The target, a DUF86 domain-containing protein from Methanobacteriaceae, presents a mostly helical site where hydrophobic patches lie among acidic and basic side chains. An antibody Fv has to cover those patches while leaving the neighboring charges either paired or exposed to water.

Target sequence: MREITSHGKDEFLDNPHLLAAAKYELIVAIEAAISICNHINAKIGGKTPETYSDCFLLLVHNKIIRHDLGDRLADMARFRNLLVHVYSKVDDERVYQIIMQNFSDLEELTKEVGLY

Starting Fv: VH: QVQLVQSGAEVKKPGSSVKVSCKASGGTFRNHNFSWVRQAPGQGLEWMGWIMTYYGMANYAQKFQGRVIITADESSNTAYMELNSLKSEDTAVYYCAKPRSASDDDSSYSSSGALVIWGQGTMVTVSS VL: DIVLTQTPLSLPVSLGDQASISCRSSQSVVDLYGYNSLHWYLQKPGQSPKLLIYKVSNRASGVPDRFSGSGSGTDFTLKISRVEAEDLGVYFCSQTDVLDRITFGAGTKLELK

Predicted complex (target, then binder):
Amino acid sequence: MREITSHGKDEFLDNPHLLAAAKYELIVAIEAAISICNHINAKIGGKTPETYSDCFLLLVHNKIIRHDLGDRLADMARFRNLLVHVYSKVDDERVYQIIMQNFSDLEELTKEVGLY
Amino acid sequence: QVQLVQSGAEVKKPGSSVKVSCKASGGTFRNHNFSWVRQAPGQGLEWMGWIMTYYGMANYAQKFQGRVIITADESSNTAYMELNSLKSEDTAVYYCAKPRSASDDDSSYSSSGALVIWGQGTMVTVSS
Amino acid sequence: DIVLTQTPLSLPVSLGDQASISCRSSQSVVDLYGYNSLHWYLQKPGQSPKLLIYKVSNRASGVPDRFSGSGSGTDFTLKISRVEAEDLGVYFCSQTDVLDRITFGAGTKLELK
């Protein structure tokens, strides 16, 4: 992620290898966050999430993370589904914007669940 | 409580376009995801597409791909559905609707995409 | 694409009757976690649809317990234990896939005999 985000927007959008690497790295990062979420929900013994996005909403319901973070992470999980299932239809401008916006959401998750 | 208020009825000629608005009020617009659903007179419900407002990304039903554009304007708390190249078969009531978000209700979290909140509907009539 | 087939399309009843509406899916509606993303809506005349049941059997807020949902895989049922006048209207089943795309059944009209 950091190496990819060190490039300017125009350089990023003009390099198909950089774009593919960024999409892959986003999928891996989002899946790691979902795995953390599933682990916590299993540990607390509550309701089982029904979608990847519902996993984060369960953390909100159980007061583990804030409402606004939960909604953002749920949308990130929905975005991961788009990347996995309709990769060629995802707007590359949006991928760049998501890289710039979502790094902090993943950091916020780790802080709120007590991970480093 | 979030409410969805839609723009008024429209009469259109074949070949023209329509843009229906859906304003969210009584809550925050942040992280709202909207679906658009239509219903021809005497017919059932037909999903057209949805938008993820946080990312500004839409996904469309295959039937409407290429004719529908779904957008959102966070500054006005408004989602839009534009349908192009109108035909008489597009005569319908158009609804916006949304699933539950964490900001709406944290006592019951999971809707699994079920549409909890619906606008009042907008009648679009396409006639020569 | 998933097709949802509702039967019957019209269900005449008397008030106080038990009513049963079927929704059959052309494919399994089980999500990646093994849960059914099958929902039920009621549309009363002149009104927007209203969510009744989500995820097969969970009643939405404010929905009376005379409504119940059941089923799995491809076969789902909505039951009304004692029909009241406010229950009249058109019932739709729907499913939501992993991309949040929605399919509706054709509807079942619950009406007085």

All structures and binding outcomes here are computed predictions, and none comes from an experiment. Numbering is sequential along each chain.

## Mutant 1

Heavy-chain S110N replaces a CDR-H3 serine that hydrogen-bonds to target D54. Predicted binding is essentially unchanged, and the starting Fv remains the working design. Asparagine only grazes D54, which suggests that the bond contributes little.

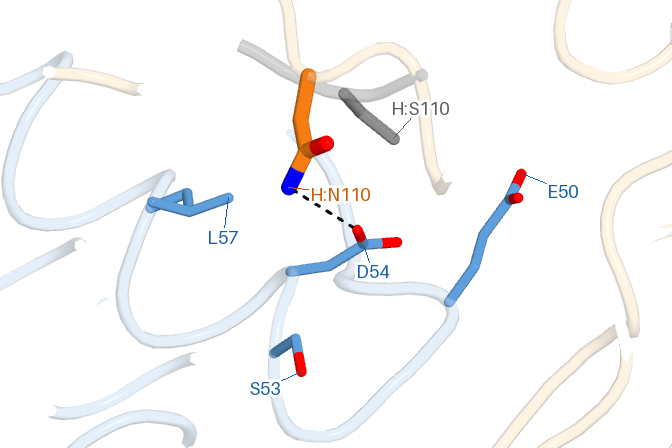
Heavy-chain S110N near target D54, with the old side chain gray, the new one orange and target residues blue. Dashes in these pictures mark polar contacts in a single prediction; some don't hold up in repeat predictions, and the text doesn't count them.

## Mutant 2

Heavy-chain M57I alters a CDR-H2 methionine resting on target F79 and R94. The replacement is predicted to be harmless, but is not kept. Isoleucine retains F79 and trades R94 for I98, apparently an even exchange of packing.

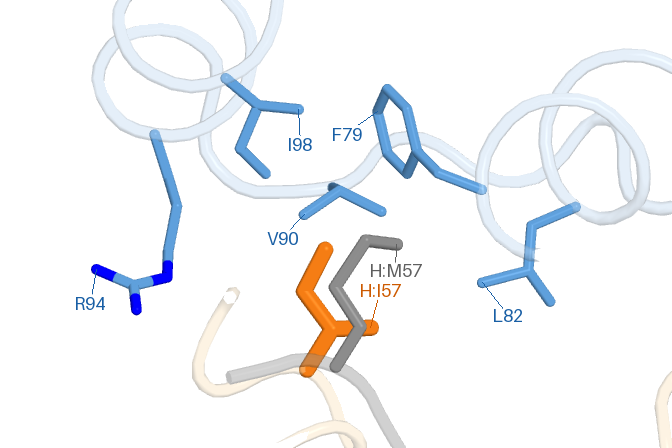
Heavy-chain M57I beside target F79, R94 and I98.

## Mutant 3

Heavy-chain N33Y and A102N accompany light-chain Y33N and V98S. The old residues hydrogen-bond to target D75, D71, Y52 and N81, respectively, and the tyrosine also lies along target P49 to Y52. Predicted binding is far weaker. The mutant cannot be placed reliably on the target, so lost aromatic packing is only one possible cause.

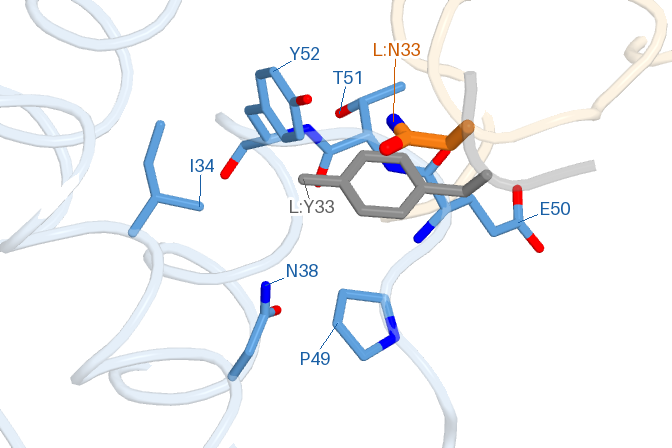
Light-chain Y33N near target P49, E50, T51 and Y52.

## Mutant 4

Heavy-chain Y55F, A102L and Y109G come together. Y55 fills a pocket formed by target D75, M76, F79 and I98 and hydrogen-bonds to target N102. Heavy-chain A102 meets target V60, H67 and D71, while Y109 covers the target patch around L57 and L58.

The mutant ranks about the same and is set aside. The antibody shifts: F55 stays in the pocket, G109 loses contact, and L102 moves onto target D54, L57 and L58. Leucine may compensate by covering surface that the tyrosine vacates.

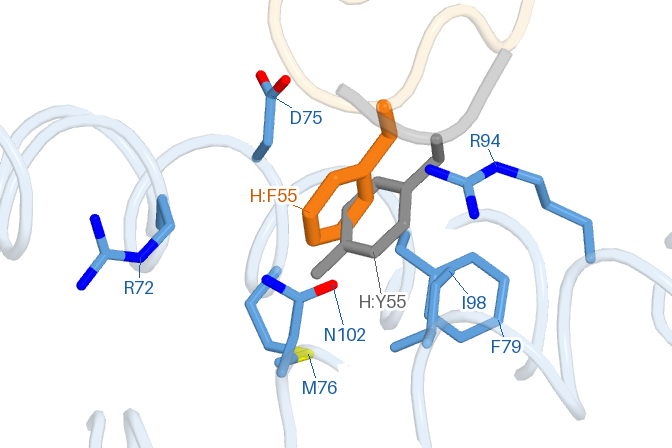
Heavy-chain Y55F among target M76, F79, I98 and N102.

## Mutant 5

Heavy-chain N33R and Y55L change the partner of target D75 and the pocket tyrosine, while light-chain G34Y changes a CDR-L1 glycine with no stable contact. Predicted binding is improved, and this becomes the working design.

L55 packs into the pocket, its backbone hydrogen-bonding to target R94. Light-chain Y34 reaches target T51, heavy-chain R33 lies against target R78 despite their like charges, and heavy-chain Y54 gains a hydrogen bond to target N102. Better packing is a plausible reason, though no single replacement can take the credit.

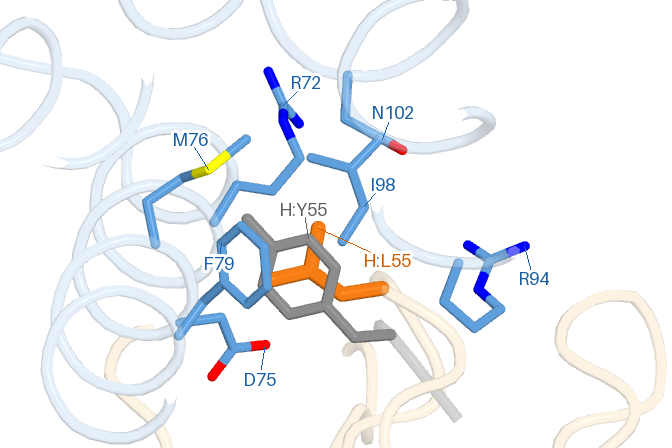
Heavy-chain Y55L among target D75, M76, F79 and I98.

## Mutant 6

Heavy-chain L55E and A102I alter the pocket leucine and the alanine on target V60 and D71. Light-chain Y33W and D100L alter a tyrosine now loosely near target T51 and the aspartate salt-bridged to target R78. Computed binding drops sharply, leaving no dependable bound structure. Burying a carboxylate near target D75 and removing a salt bridge could both be costly.

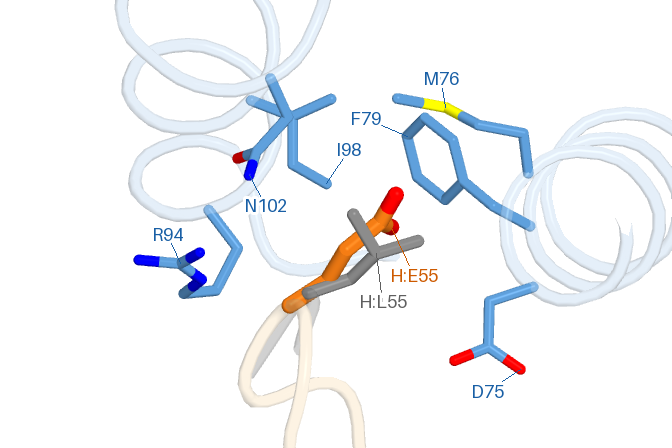
Heavy-chain L55E overlaid on the working design's pose, near target D75, M76 and F79.

## Mutant 7

Heavy-chain R33D, Y54D and S101T replace the arginine on target R78, the tyrosine bonded to target N102 and D105, and a serine brushing target D71. The mutant ranks far lower, and its position on the target is uncertain. Aspartate at heavy-chain 54 may both sacrifice ring packing and repel nearby target acids.

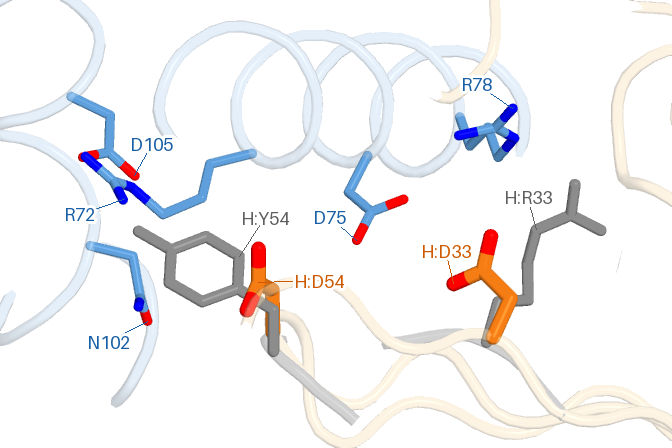
Heavy-chain Y54D and R33D overlaid on the working design's pose, near target R72, R78 and D105.

## Mutant 8

Heavy-chain Y54F, L55F and A102L change the partner of target N102 and D105, the pocket leucine and the alanine on target V60. Predicted binding is greatly reduced, with no trustworthy complex to inspect. The latter two side chains are tolerated in mutant 4, so the missing Y54 hydroxyl is a suspect. That mutant also lacks heavy-chain Y109, however, which may leave room for L102.

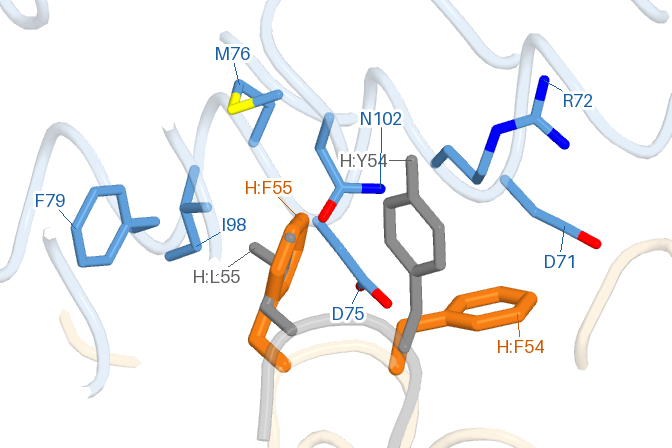
Heavy-chain L55F and Y54F near target R72, F79 and N102.

## Mutant 9

Heavy-chain R30W replaces a CDR-H1 arginine that has no lasting target contact. Computed binding hardly moves, and arginine stays. Tryptophan also fails to engage, so its large ring presumably adds no useful packing.

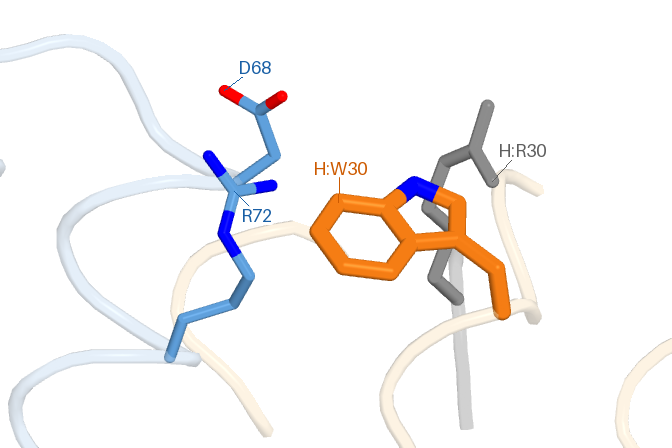
Heavy-chain R30W near target D68 and R72.

## Mutant 10

Heavy-chain Y109D and S110N join light-chain D100V. The tyrosine covers target K47, L57, L58 and H61, the serine bonds to target D54, and the aspartate pairs with target R78. Predicted binding is much weaker.

D109 and N110 make only glancing contacts, and V100 touches R78 without balancing its charge. Since S110N alone appears harmless, the likely cost is the lost ring, the lost salt bridge or both.

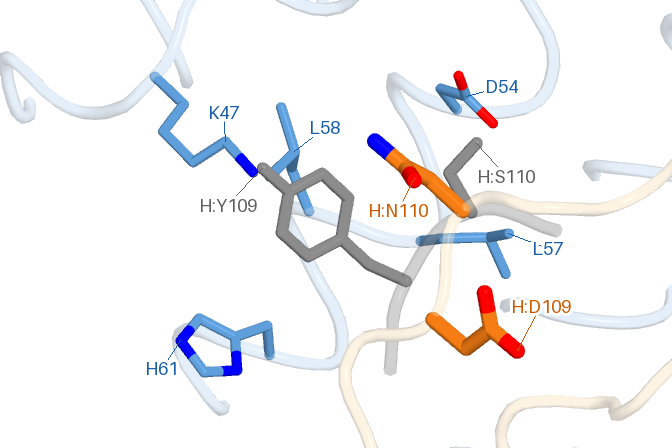
Heavy-chain Y109D and S110N near target K47, D54, L57 and L58.

## Mutant 11

Heavy-chain N31L changes a CDR-H1 asparagine with no persistent target partner. Computed binding goes up, and L31 enters the working design. Leucine lies against target D68 and D71, and light-chain N36 gains a hydrogen bond to target E50. Even acidic residues offer carbon atoms to pack against, so leucine probably helps by extending the interface.

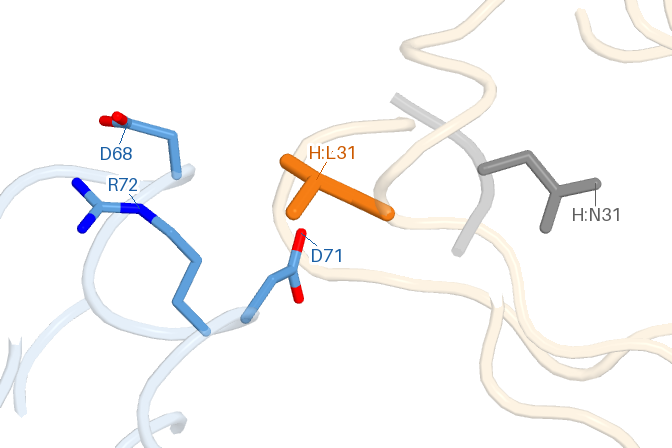
Heavy-chain N31L beside target D68, D71 and R72.

## Mutant 12

Heavy-chain Y54F, G56A, S101H and S110N are combined. Y54 rests on target R72 and hydrogen-bonds to target N102 and D105; the others skim target R94, D71 and D54, respectively. This mutant ranks far below the working design.

F54 keeps only R72, while the other three contacts stay marginal. Loss of the hydroxyl is the likeliest explanation, although it is not tested alone and contacts with target K47 and E50 also disappear.

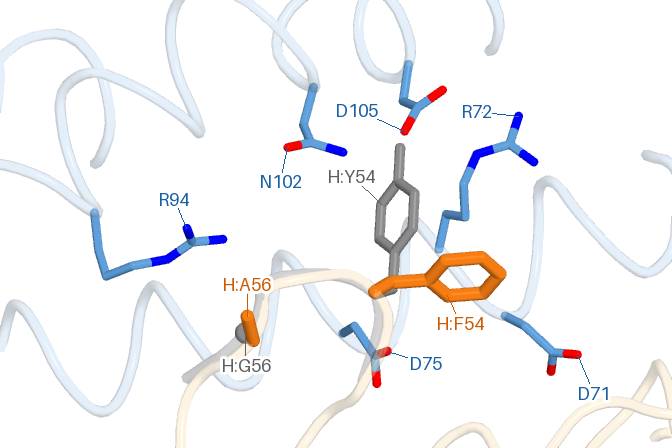
Heavy-chain Y54F and G56A near target R72, R94, N102 and D105.

## Mutant 13

Heavy-chain N59S, S101E and D105S alter residues lightly touching target L82, D71 and H67. Light-chain L99I alters a CDR-L3 leucine on target N81, L82 and H85. Predicted binding is about the same, and none is kept. Isoleucine preserves the packing and adds target V86, while E101 sits near the like charge of target D71. These effects may be small or may cancel.

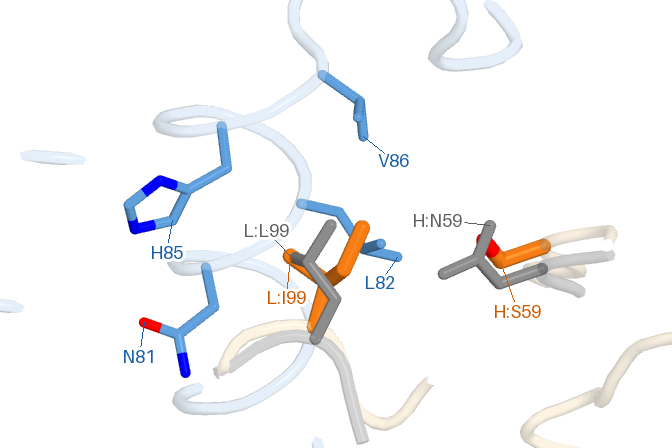
Light-chain L99I and heavy-chain N59S near target N81, L82, H85 and V86.

## Mutant 14

Heavy-chain L55V, S101T and S110L change the pocket leucine and serines grazing target D71 and D54. Light-chain Y33K changes the ring on target T51 and Y52. The set is predicted to be harmful.

Valine packs only against target I98, lysine scarcely engages, and heavy-chain L31 loses its contacts. An underfilled pocket and thinner packing elsewhere could both contribute.

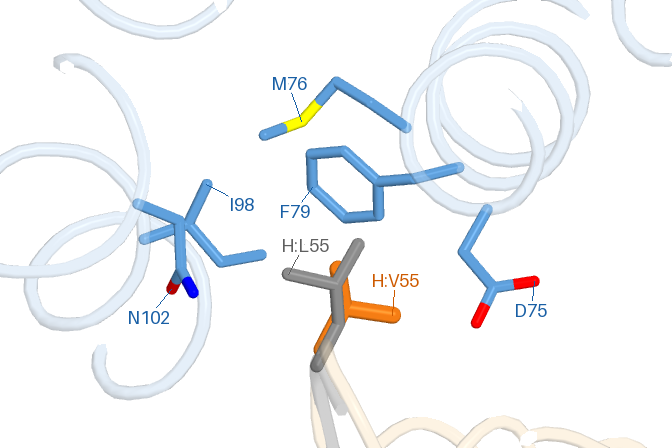
Heavy-chain L55V among target M76, F79 and I98.

## Mutant 15

Heavy-chain L55F alone replaces the leucine contacting target D75, M76, F79, I98 and N102. Computed binding goes down, so leucine stays. Phenylalanine meets the same residues, and heavy-chain M57 loses target L82. The contacts explain little, but the rigid ring may fit less comfortably.

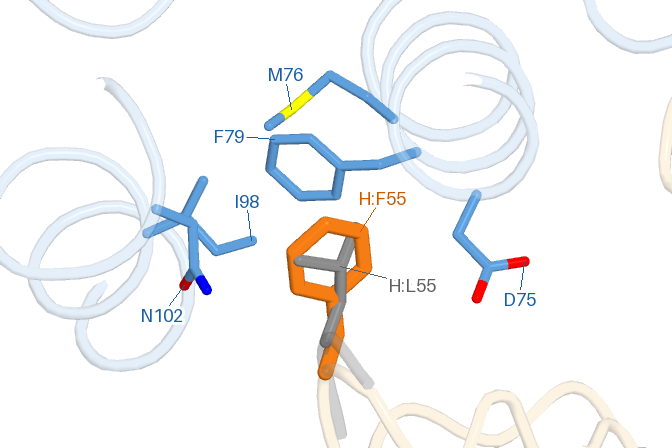
Heavy-chain L55F among target M76, F79, I98 and N102.

## Mutant 16

Heavy-chain G56R and S112G accompany light-chain V29P and L32S. The glycine, serine and leucine brush target R94, D54 and E50, respectively, while the valine has no stable contact. Predicted binding is stronger, and all four pass into the working design.

Only R56 makes a steady contact, against the like-charged target R94. Arginines can stack their flat ends together, but altered loop shape or flexibility from the other replacements could also explain the gain.

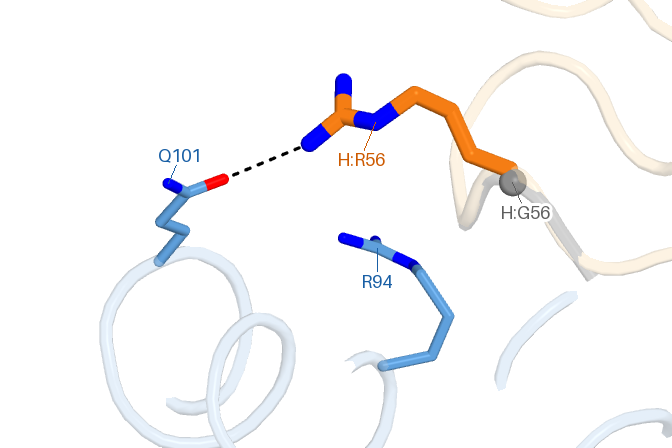
Heavy-chain G56R near target R94 and Q101.

## Mutant 17

Heavy-chain L31S shortens the leucine lying on target D68 and D71. Predicted binding is reduced, and leucine is retained. Serine keeps only D71, and neighboring heavy-chain R30 loses the salt bridge it now makes with D68. As with asparagine, a small polar side chain seems to cover this edge less well.

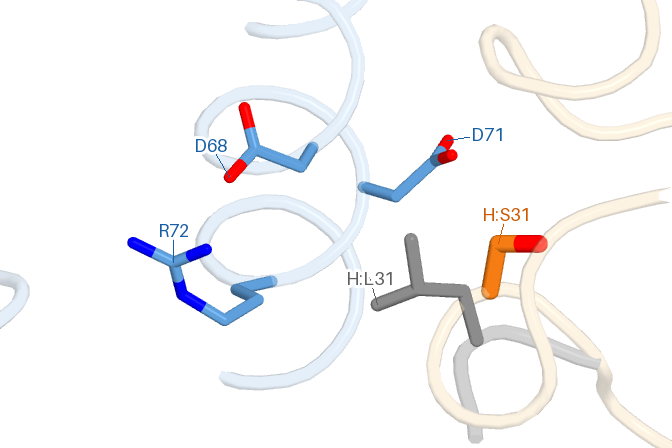
Heavy-chain L31S beside target D68, D71 and R72.

## What the predictions favor

Mutant 16 is the best design overall, ranking far above the start with a confidently predicted interface. It carries heavy-chain N31L, N33R, Y55L, G56R and S112G, and light-chain V29P, L32S and G34Y.

Final Fv: VH: QVQLVQSGAEVKKPGSSVKVSCKASGGTFRLHRFSWVRQAPGQGLEWMGWIMTYLRMANYAQKFQGRVIITADESSNTAYMELNSLKSEDTAVYYCAKPRSASDDDSSYSSGGALVIWGQGTMVTVSS VL: DIVLTQTPLSLPVSLGDQASISCRSSQSPVDSYYYNSLHWYLQKPGQSPKLLIYKVSNRASGVPDRFSGSGSGTDFTLKISRVEAEDLGVYFCSQTDVLDRITFGAGTKLELK

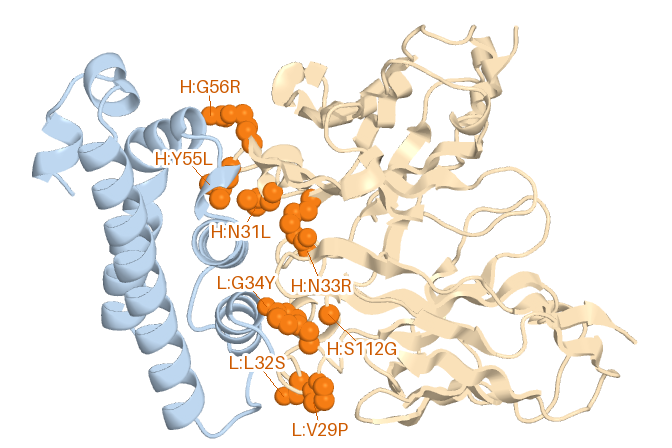
The final complex, with the target pale blue, the binder pale orange and side chains that differ from the start as orange spheres.

The predictions favor a CDR-H2 that fits the hydrophobic patch around target F79 and I98, with leucine at heavy-chain 55 flanked by M52 and M57. Leucine also suits heavy-chain 31, against target D68 and D71. Single replacements support both leucines.

Evidence from combined replacements favors tyrosine at heavy-chain 54 for hydrogen bonds to target N102 and D105, hydrophobic cover for target L57 and L58 as heavy-chain Y109 supplies, and an acid at light-chain 100 facing target R78. In the modelled complex, light-chain Y33 and Y34 also cover target Y52 and T51, light-chain V98 and L99 rest along target N81 to H85, and the CDR-H3 backbone bonds to target D71.

The predictions disfavor phenylalanine in place of leucine at heavy-chain 55 and small polar residues at heavy-chain 31. Less directly, they argue against valine or glutamate in the pocket, removal of the heavy-chain Y54 hydroxyl, and acids in place of interface tyrosines.